Target, the calponin-homology (CH) domain of Dictyostelium discoideum gelation factor: DVQKKTFTGWANNYLKERILKIEDLATSLEDGVLLINLLEIISSKKILKYNKAPKIRMQKIENNNMAVNFIKSEGLKLVGIGAEDIVDSQLKLILGLIWTLILRYQ

Starting design, an 89-residue minibinder: SRLEQLEAIKARHLAKAEEQFKAAPLEDLTAAMWNIAEEFFAEVDAYNDAVGEPENPKQEDEDIQVGFGAMGGFVRRGREMIALKEAAQ

Structure prediction before any mutation:
Amino acid sequence: DVQKKTFTGWANNYLKERILKIEDLATSLEDGVLLINLLEIISSKKILKYNKAPKIRMQKIENNNMAVNFIKSEGLKLVGIGAEDIVDSQLKLILGLIWTLILRYQ
Amino acid sequence: SRLEQLEAIKARHLAKAEEQFKAAPLEDLTAAMWNIAEEFFAEVDAYNDAVGEPENPKQEDEDIQVGFGAMGGFVRRGREMIALKEAAQ
Repeated sequence: DVQKKTFTGWANNYLKERILKIEDLATSLEDGVLLINLLEIISSKKILKYNKAPKIRMQKIENNNMAVNFIKSEGLKLVGIGAEDIVDSQLKLILGLIWTLILRYQ
Repeated sequence: SRLEQLEAIKARHLAKAEEQFKAAPLEDLTAAMWNIAEEFFAEVDAYNDAVGEPENPKQEDEDIQVGFGAMGGFVRRGREMIALKEAAQ
């Protein structure tokens, strides 16, 4: 529980630059928009052509695939997590993804 | 106080991290950083289970700030040890 709160706080310290907030780390990343914004901020790069207001599951999966592919393109190794896991709120896998970002960008 | 106990938990885990990172081979350091972080958060959760969850926003913020401090410390010490062991190759 404290781990979830701490990782959420870490991400939100960046996201506030764009006036964005993760309310619940388990579910708030479902549509990929917040994760993509976080990645842009911490990497200082742009992720083009993502859906800024996804409405259906396929659009959410596409956004999260773009996020996962971006993370891999940065040279980071993701183990056992894919876009569907993020859409399906798999908190343990999401925590591992955030830790990978903390290790690279903290 | 609650804050004092949380800071003590953090201090113990940072000291443990220093010893474990020094002993670990280079290829194991990323896993060691994850493992010590998990142990720290588990002990904080156990403390909260024993004495009660944060009762107000100030205590909640203190938990988060102790978490930030610990996380930053594990990352910094791990990176420093990685750099030292890479230089020694």

The site comprised two largely helical stretches of the target, D1 to N13 and W99 to Q106. The binder faced them with helix 2, which included M33, A37, E38 and F41, and helix 3, which included E60, I64, F68, M71 and R79. All structures and binding effects described here were computed from modelled complexes, and none was measured. Each candidate was compared with the parent sequence, the best design up to that point.

## F41L

The helix 2 substitution F41L was predicted to bind much more weakly. F41 had rested against target V2, Q3, T6 and F7, and with leucine the binder could not be placed reliably. The smaller side chain probably could not cover the same surface as the ring.

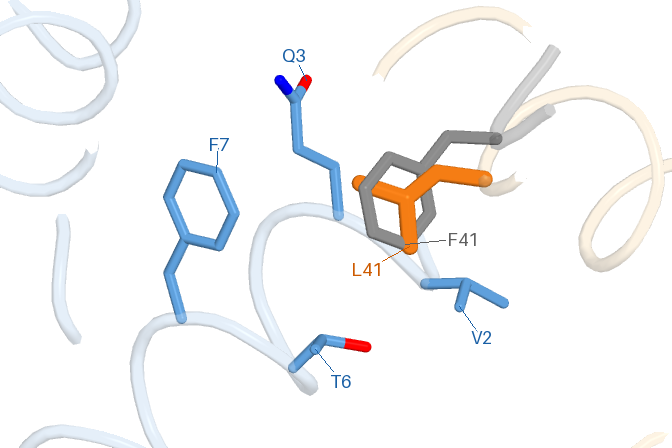
F41L with target V2, Q3, T6 and F7; close-ups show the old side chain in gray, the new one in orange and target residues in blue. Here and below, any dashes link polar atoms that lie close in one sampled model; the description keeps to bonds found in a majority of the models.

## M33Y

M33Y gave a poorer predicted binder. Tyrosine kept methionine's contact with target L103 and also reached W99, while binder E38 exchanged its hydrogen bond to target Q3 for a salt bridge with target K92. The bulkier ring may have shifted helix 2 unfavorably despite the added contacts.

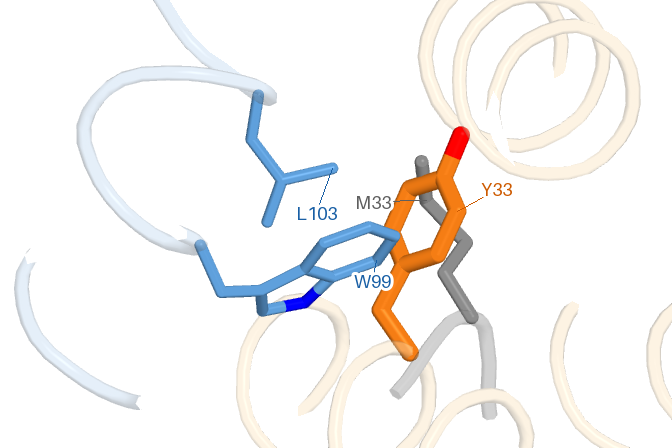
M33Y beside target W99 and L103.

## M71K

In helix 3, M71K was predicted to be strongly deleterious. Methionine had lain among target T6, F7, W10 and I102, and the lysine candidate yielded no dependable complex. Burying a charge in this largely nonpolar patch was the likely cost.

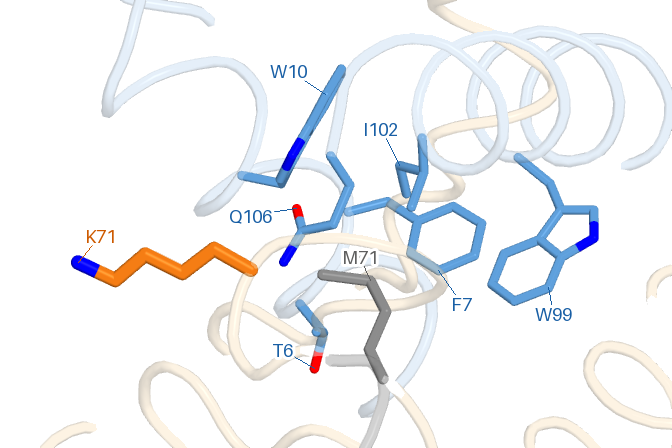
M71K overlaid on the earlier design's pose, with target T6, F7, W10, W99, I102 and Q106.

## I64H

The I64H candidate was predicted to bind more weakly. Isoleucine had leaned on target K5, whereas histidine found no lasting partner. Binder E60 also lost its salt bridge with K5, and E38 its hydrogen bond to target Q3. Nonpolar packing along the lysine chain may have helped position its charge.

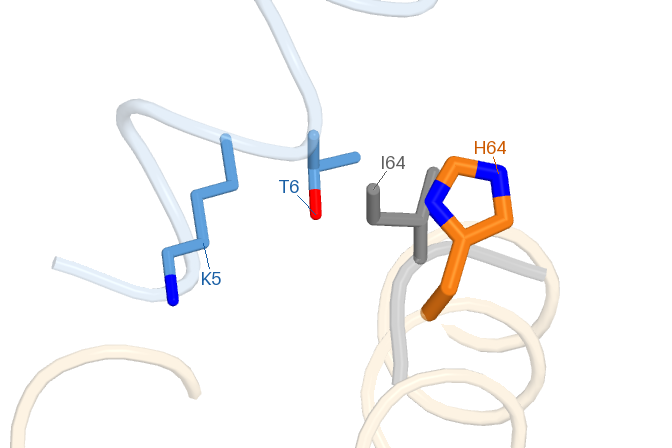
I64H near target K5 and T6.

## E38Q

E38Q was predicted to be beneficial and entered the parent sequence. Glutamine retained the hydrogen bond to target Q3, and binder D63 gained contact with target V2. A neutral amide can both donate and accept hydrogen bonds, and it may have been easier than a carboxylate to withdraw from water.

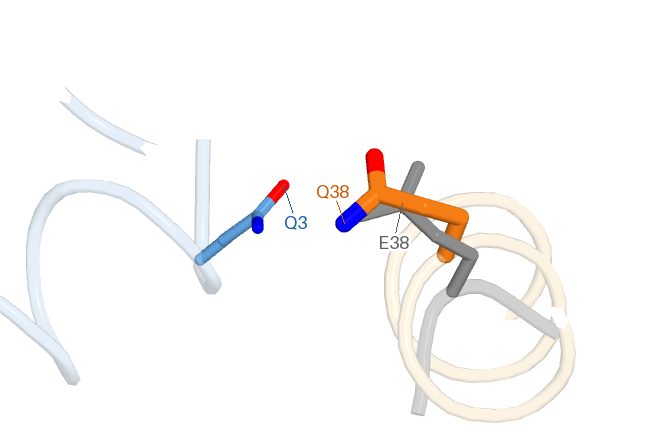
E38Q with target Q3.

## F41Y and F68D

Together, F41Y and F68D produced a far poorer predicted binder. Y41 preserved the ring contacts with target V2, Q3, T6 and F7, but D68 gave up phenylalanine's packing against target T6, G9 and W10. Binder D45 gained contact with target D1, while the salt bridge from E60 to target K5 disappeared. The contacts pointed to the aspartate as the likelier cause, although neither substitution was tested alone.

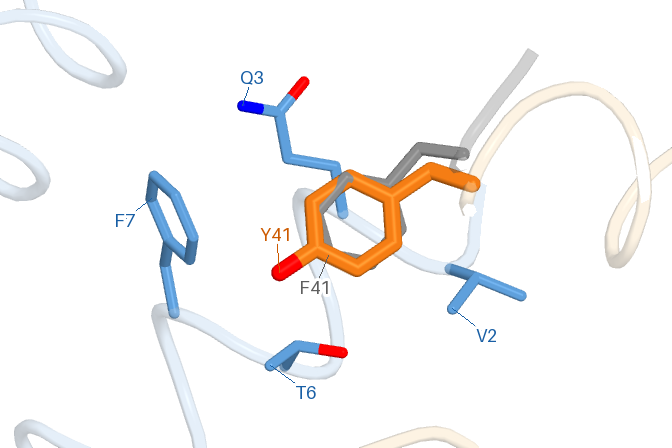
F41Y against target V2, Q3, T6 and F7.

## D63F

With D63F in helix 3, the design was predicted to bind more weakly. Phenylalanine touched target K5 as well as the V2 that aspartate had reached, but binder F41 lost contact with target T6. The ring may have been too bulky here, though the contacts did not settle the cause.

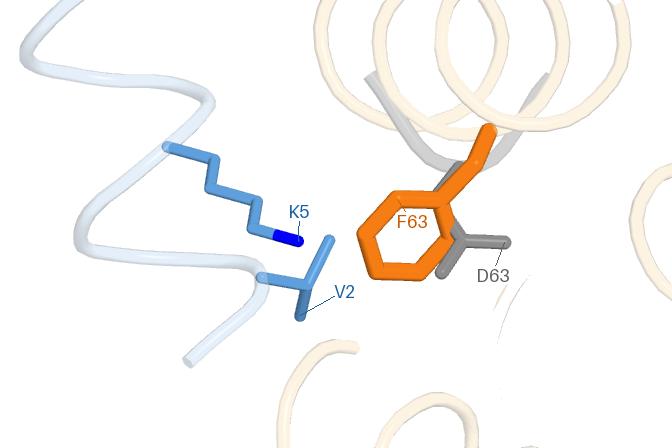
D63F beside target V2 and K5.

## F68N

F68N was predicted to be highly deleterious. Like aspartate, asparagine failed to replace the packing against target T6, G9 and W10, suggesting that a short polar group suited this surface poorly. Binder E60 lost its salt bridge and D63 left target V2. New contacts from binder M33 to target L103, and from D45 to target D1 and V2, did not compensate.

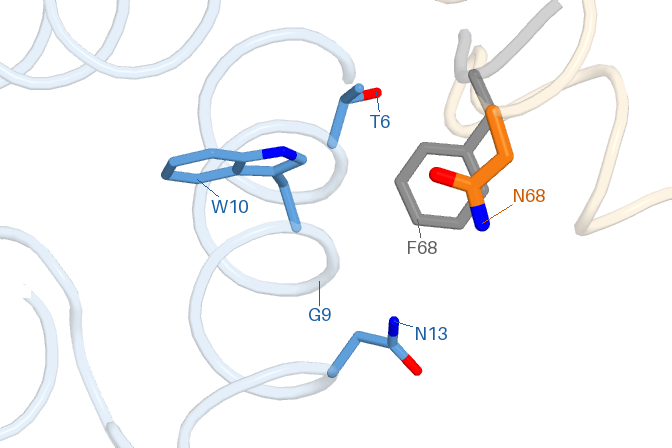
F68N with target T6, G9, W10 and N13.

## D63L and M71V

The candidate combining D63L and M71V was predicted to bind more tightly, and both substitutions were carried forward with E38Q. L63 met target V2 with a nonpolar side chain in place of a charged one. V71 only grazed target T6, F7, W99 and I102, where methionine had packed against T6, F7, W10 and I102. Binder M33 regained target L103, and F41 lost target T6. A better chemical match to V2 was a plausible explanation, but the two effects could not be separated.

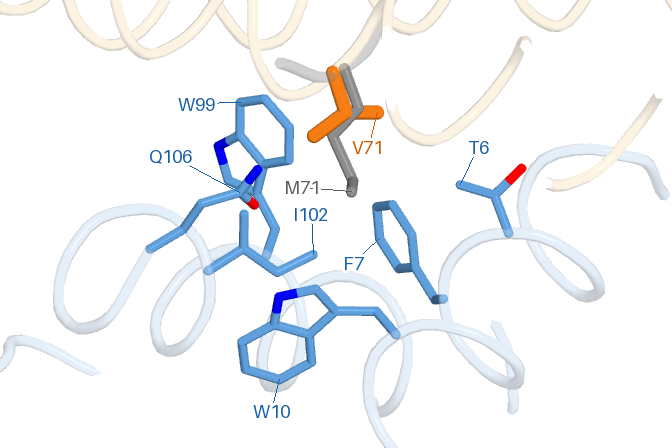
M71V among target T6, F7, W10, W99, I102 and Q106.

## F41P

F41P made a much poorer predicted binder than the new parent sequence. Proline still touched target V2 and Q3 but no longer reached F7, and binder Q38 lost its hydrogen bond to Q3. Besides removing the ring, proline probably distorted helix 2, since it lacks a backbone hydrogen bond donor.

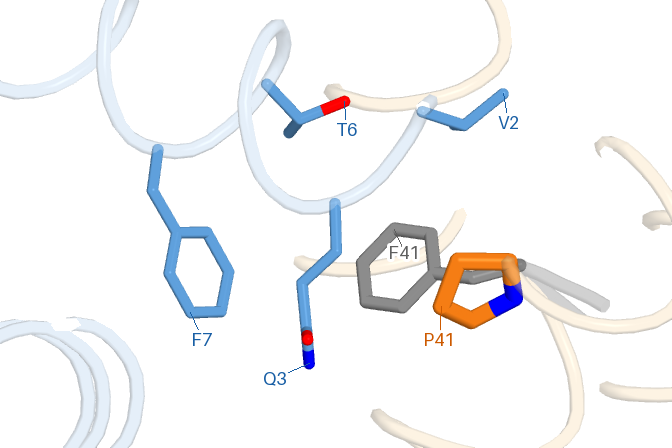
F41P facing target V2, Q3, T6 and F7.

## F41N

The F41N candidate was predicted to bind far more weakly. Asparagine kept target V2 and Q3 and lost F7, with no contact changes elsewhere. Together with the leucine and proline results, this suggested that the position needed a ring large enough to pack against F7.

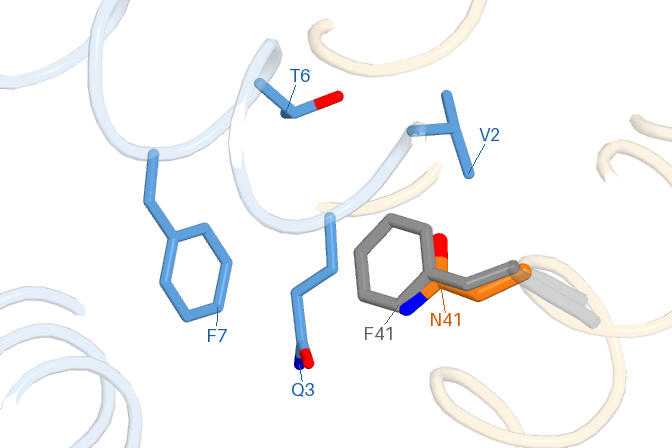
F41N with target V2, Q3, T6 and F7.

## A37Y

A37Y was predicted to be severely deleterious. Alanine had touched only target W99, whereas tyrosine added packing against Q3 and F7 and a hydrogen bond to Q3. Binder F41 regained target T6, but V75 separated from target L103. A large ring in a space suited to a methyl group may have pried another part of the interface apart.

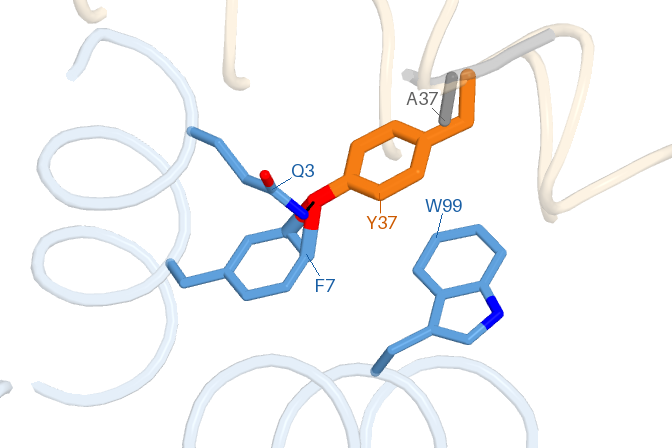
A37Y among target Q3, F7 and W99.

## M33F and F68Q

Pairing M33F with F68Q yielded a poorer predicted binder. F33 added target W99 to the existing L103 contact, as tyrosine had. Q68 replaced packing against target T6, G9 and W10 with hydrogen bonds to N13 and the G9 backbone, and binder I64 regained target K5. Either substitution could have been responsible, since a ring at 33 and an amide at 68 had each fared poorly alone.

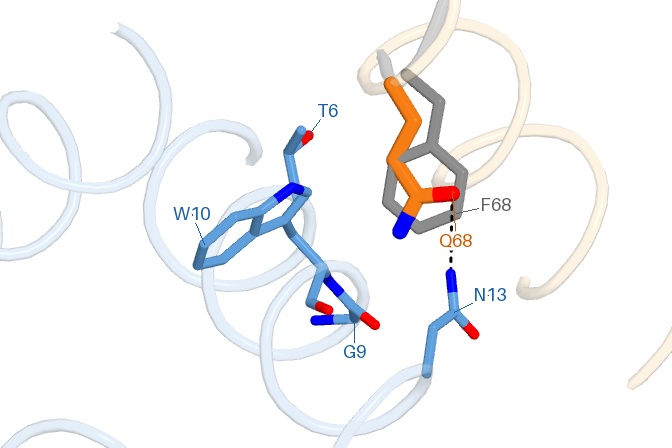
F68Q near target T6, G9, W10 and N13.

## N48E

N48E, in helix 2, was predicted to be essentially neutral and was not retained. Neither side chain engaged the target consistently, which probably explained why the added charge mattered little.

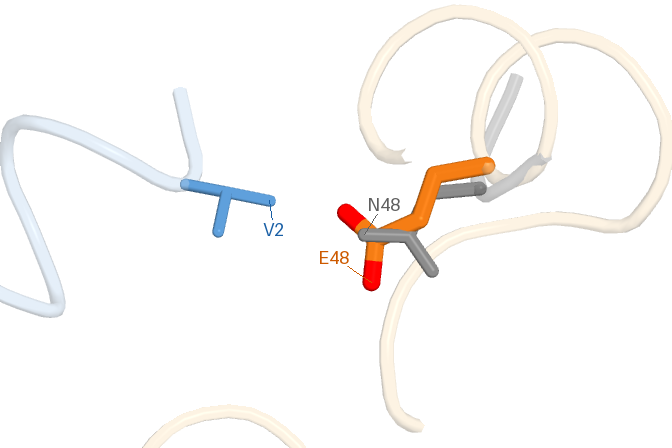
N48E shown with target V2.

## Q38T and V44L

The candidate carrying Q38T and V44L was predicted to bind more weakly. The shorter T38 merely brushed target Q3, without glutamine's hydrogen bond, while L44 kept valine's contact with target V2. Binder W34, F41 and V71 gained packing against target L95, T6 and W99, respectively, but E60 lost its packing against target K5. The missing hydrogen bond may have contributed, although crowding by leucine could not be excluded.

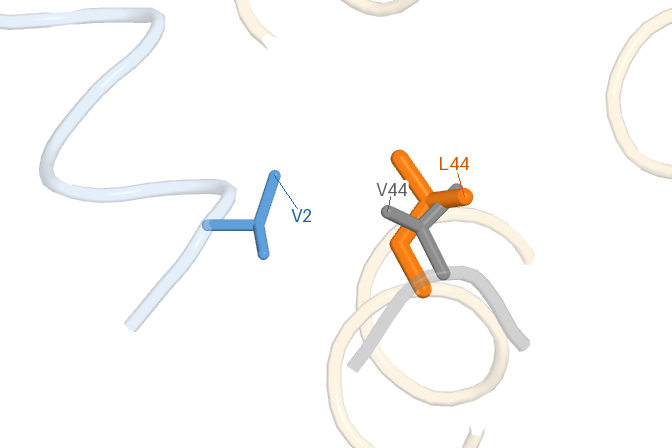
V44L beside target V2.

## F68L

F68L gave a better predicted binder and was kept. Leucine held target T6 and W10 while giving up G9, and binder F41 and I64 recovered contact with target T6 and K5, respectively. Unlike the polar replacements, it preserved nonpolar packing against W10, and its smaller size may have let neighboring residues settle closer.

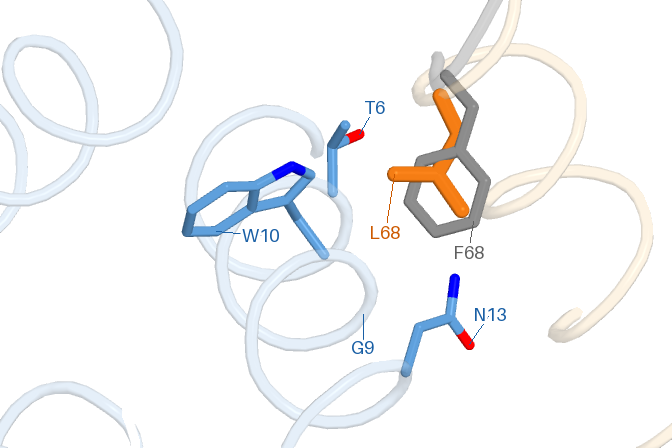
F68L with target T6, G9, W10 and N13.

## Best design and target preferences

The best design carried E38Q, D63L, F68L and M71V: SRLEQLEAIKARHLAKAEEQFKAAPLEDLTAAMWNIAQEFFAEVDAYNDAVGEPENPKQEDELIQVGLGAVGGFVRRGREMIALKEAAQ

It was predicted to bind much more tightly than the starting design, and its interface was modelled with confidence.

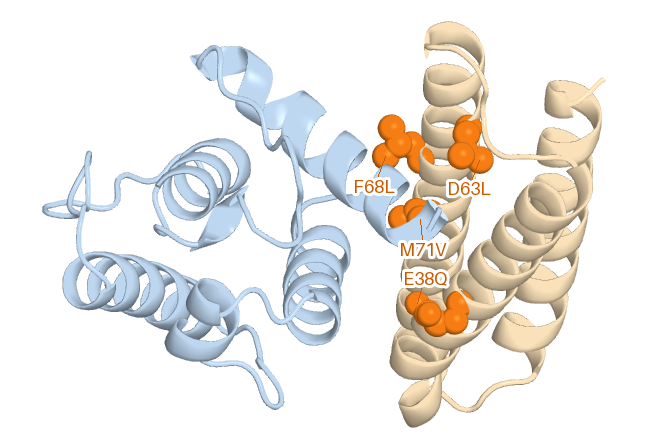
The whole final complex, with the target in pale blue, the binder in pale orange and side chains that differ from the start as orange spheres.

The predictions favored a nonpolar core with closely fitted side chains. Binder positions 41 and 68 were central: phenylalanine at 41 spanned target V2, Q3, T6 and F7, and a hydrophobic residue at 68, preferably leucine, covered target T6 and W10. Position 71 accommodated methionine or valine near target I102. Alanine at 37, methionine at 33 and isoleucine at 64 were preferred against target W99, L103 and K5, respectively. Glutamine was favored at 38 beside target Q3, as was leucine at 63 beside target V2, at least in combination with V71.

Polar contacts, whose binder residues were never varied, completed the modelled interface. E60 paired with target K5, D45 hydrogen bonded to the backbone of target V2, and R79 to that of target L103, R104 and Q106. The predictions argued against removing the ring at 41, placing polar or charged groups at 64, 68 or 71, and adding aromatic bulk at 33, 37 or 63, even when it created more contacts.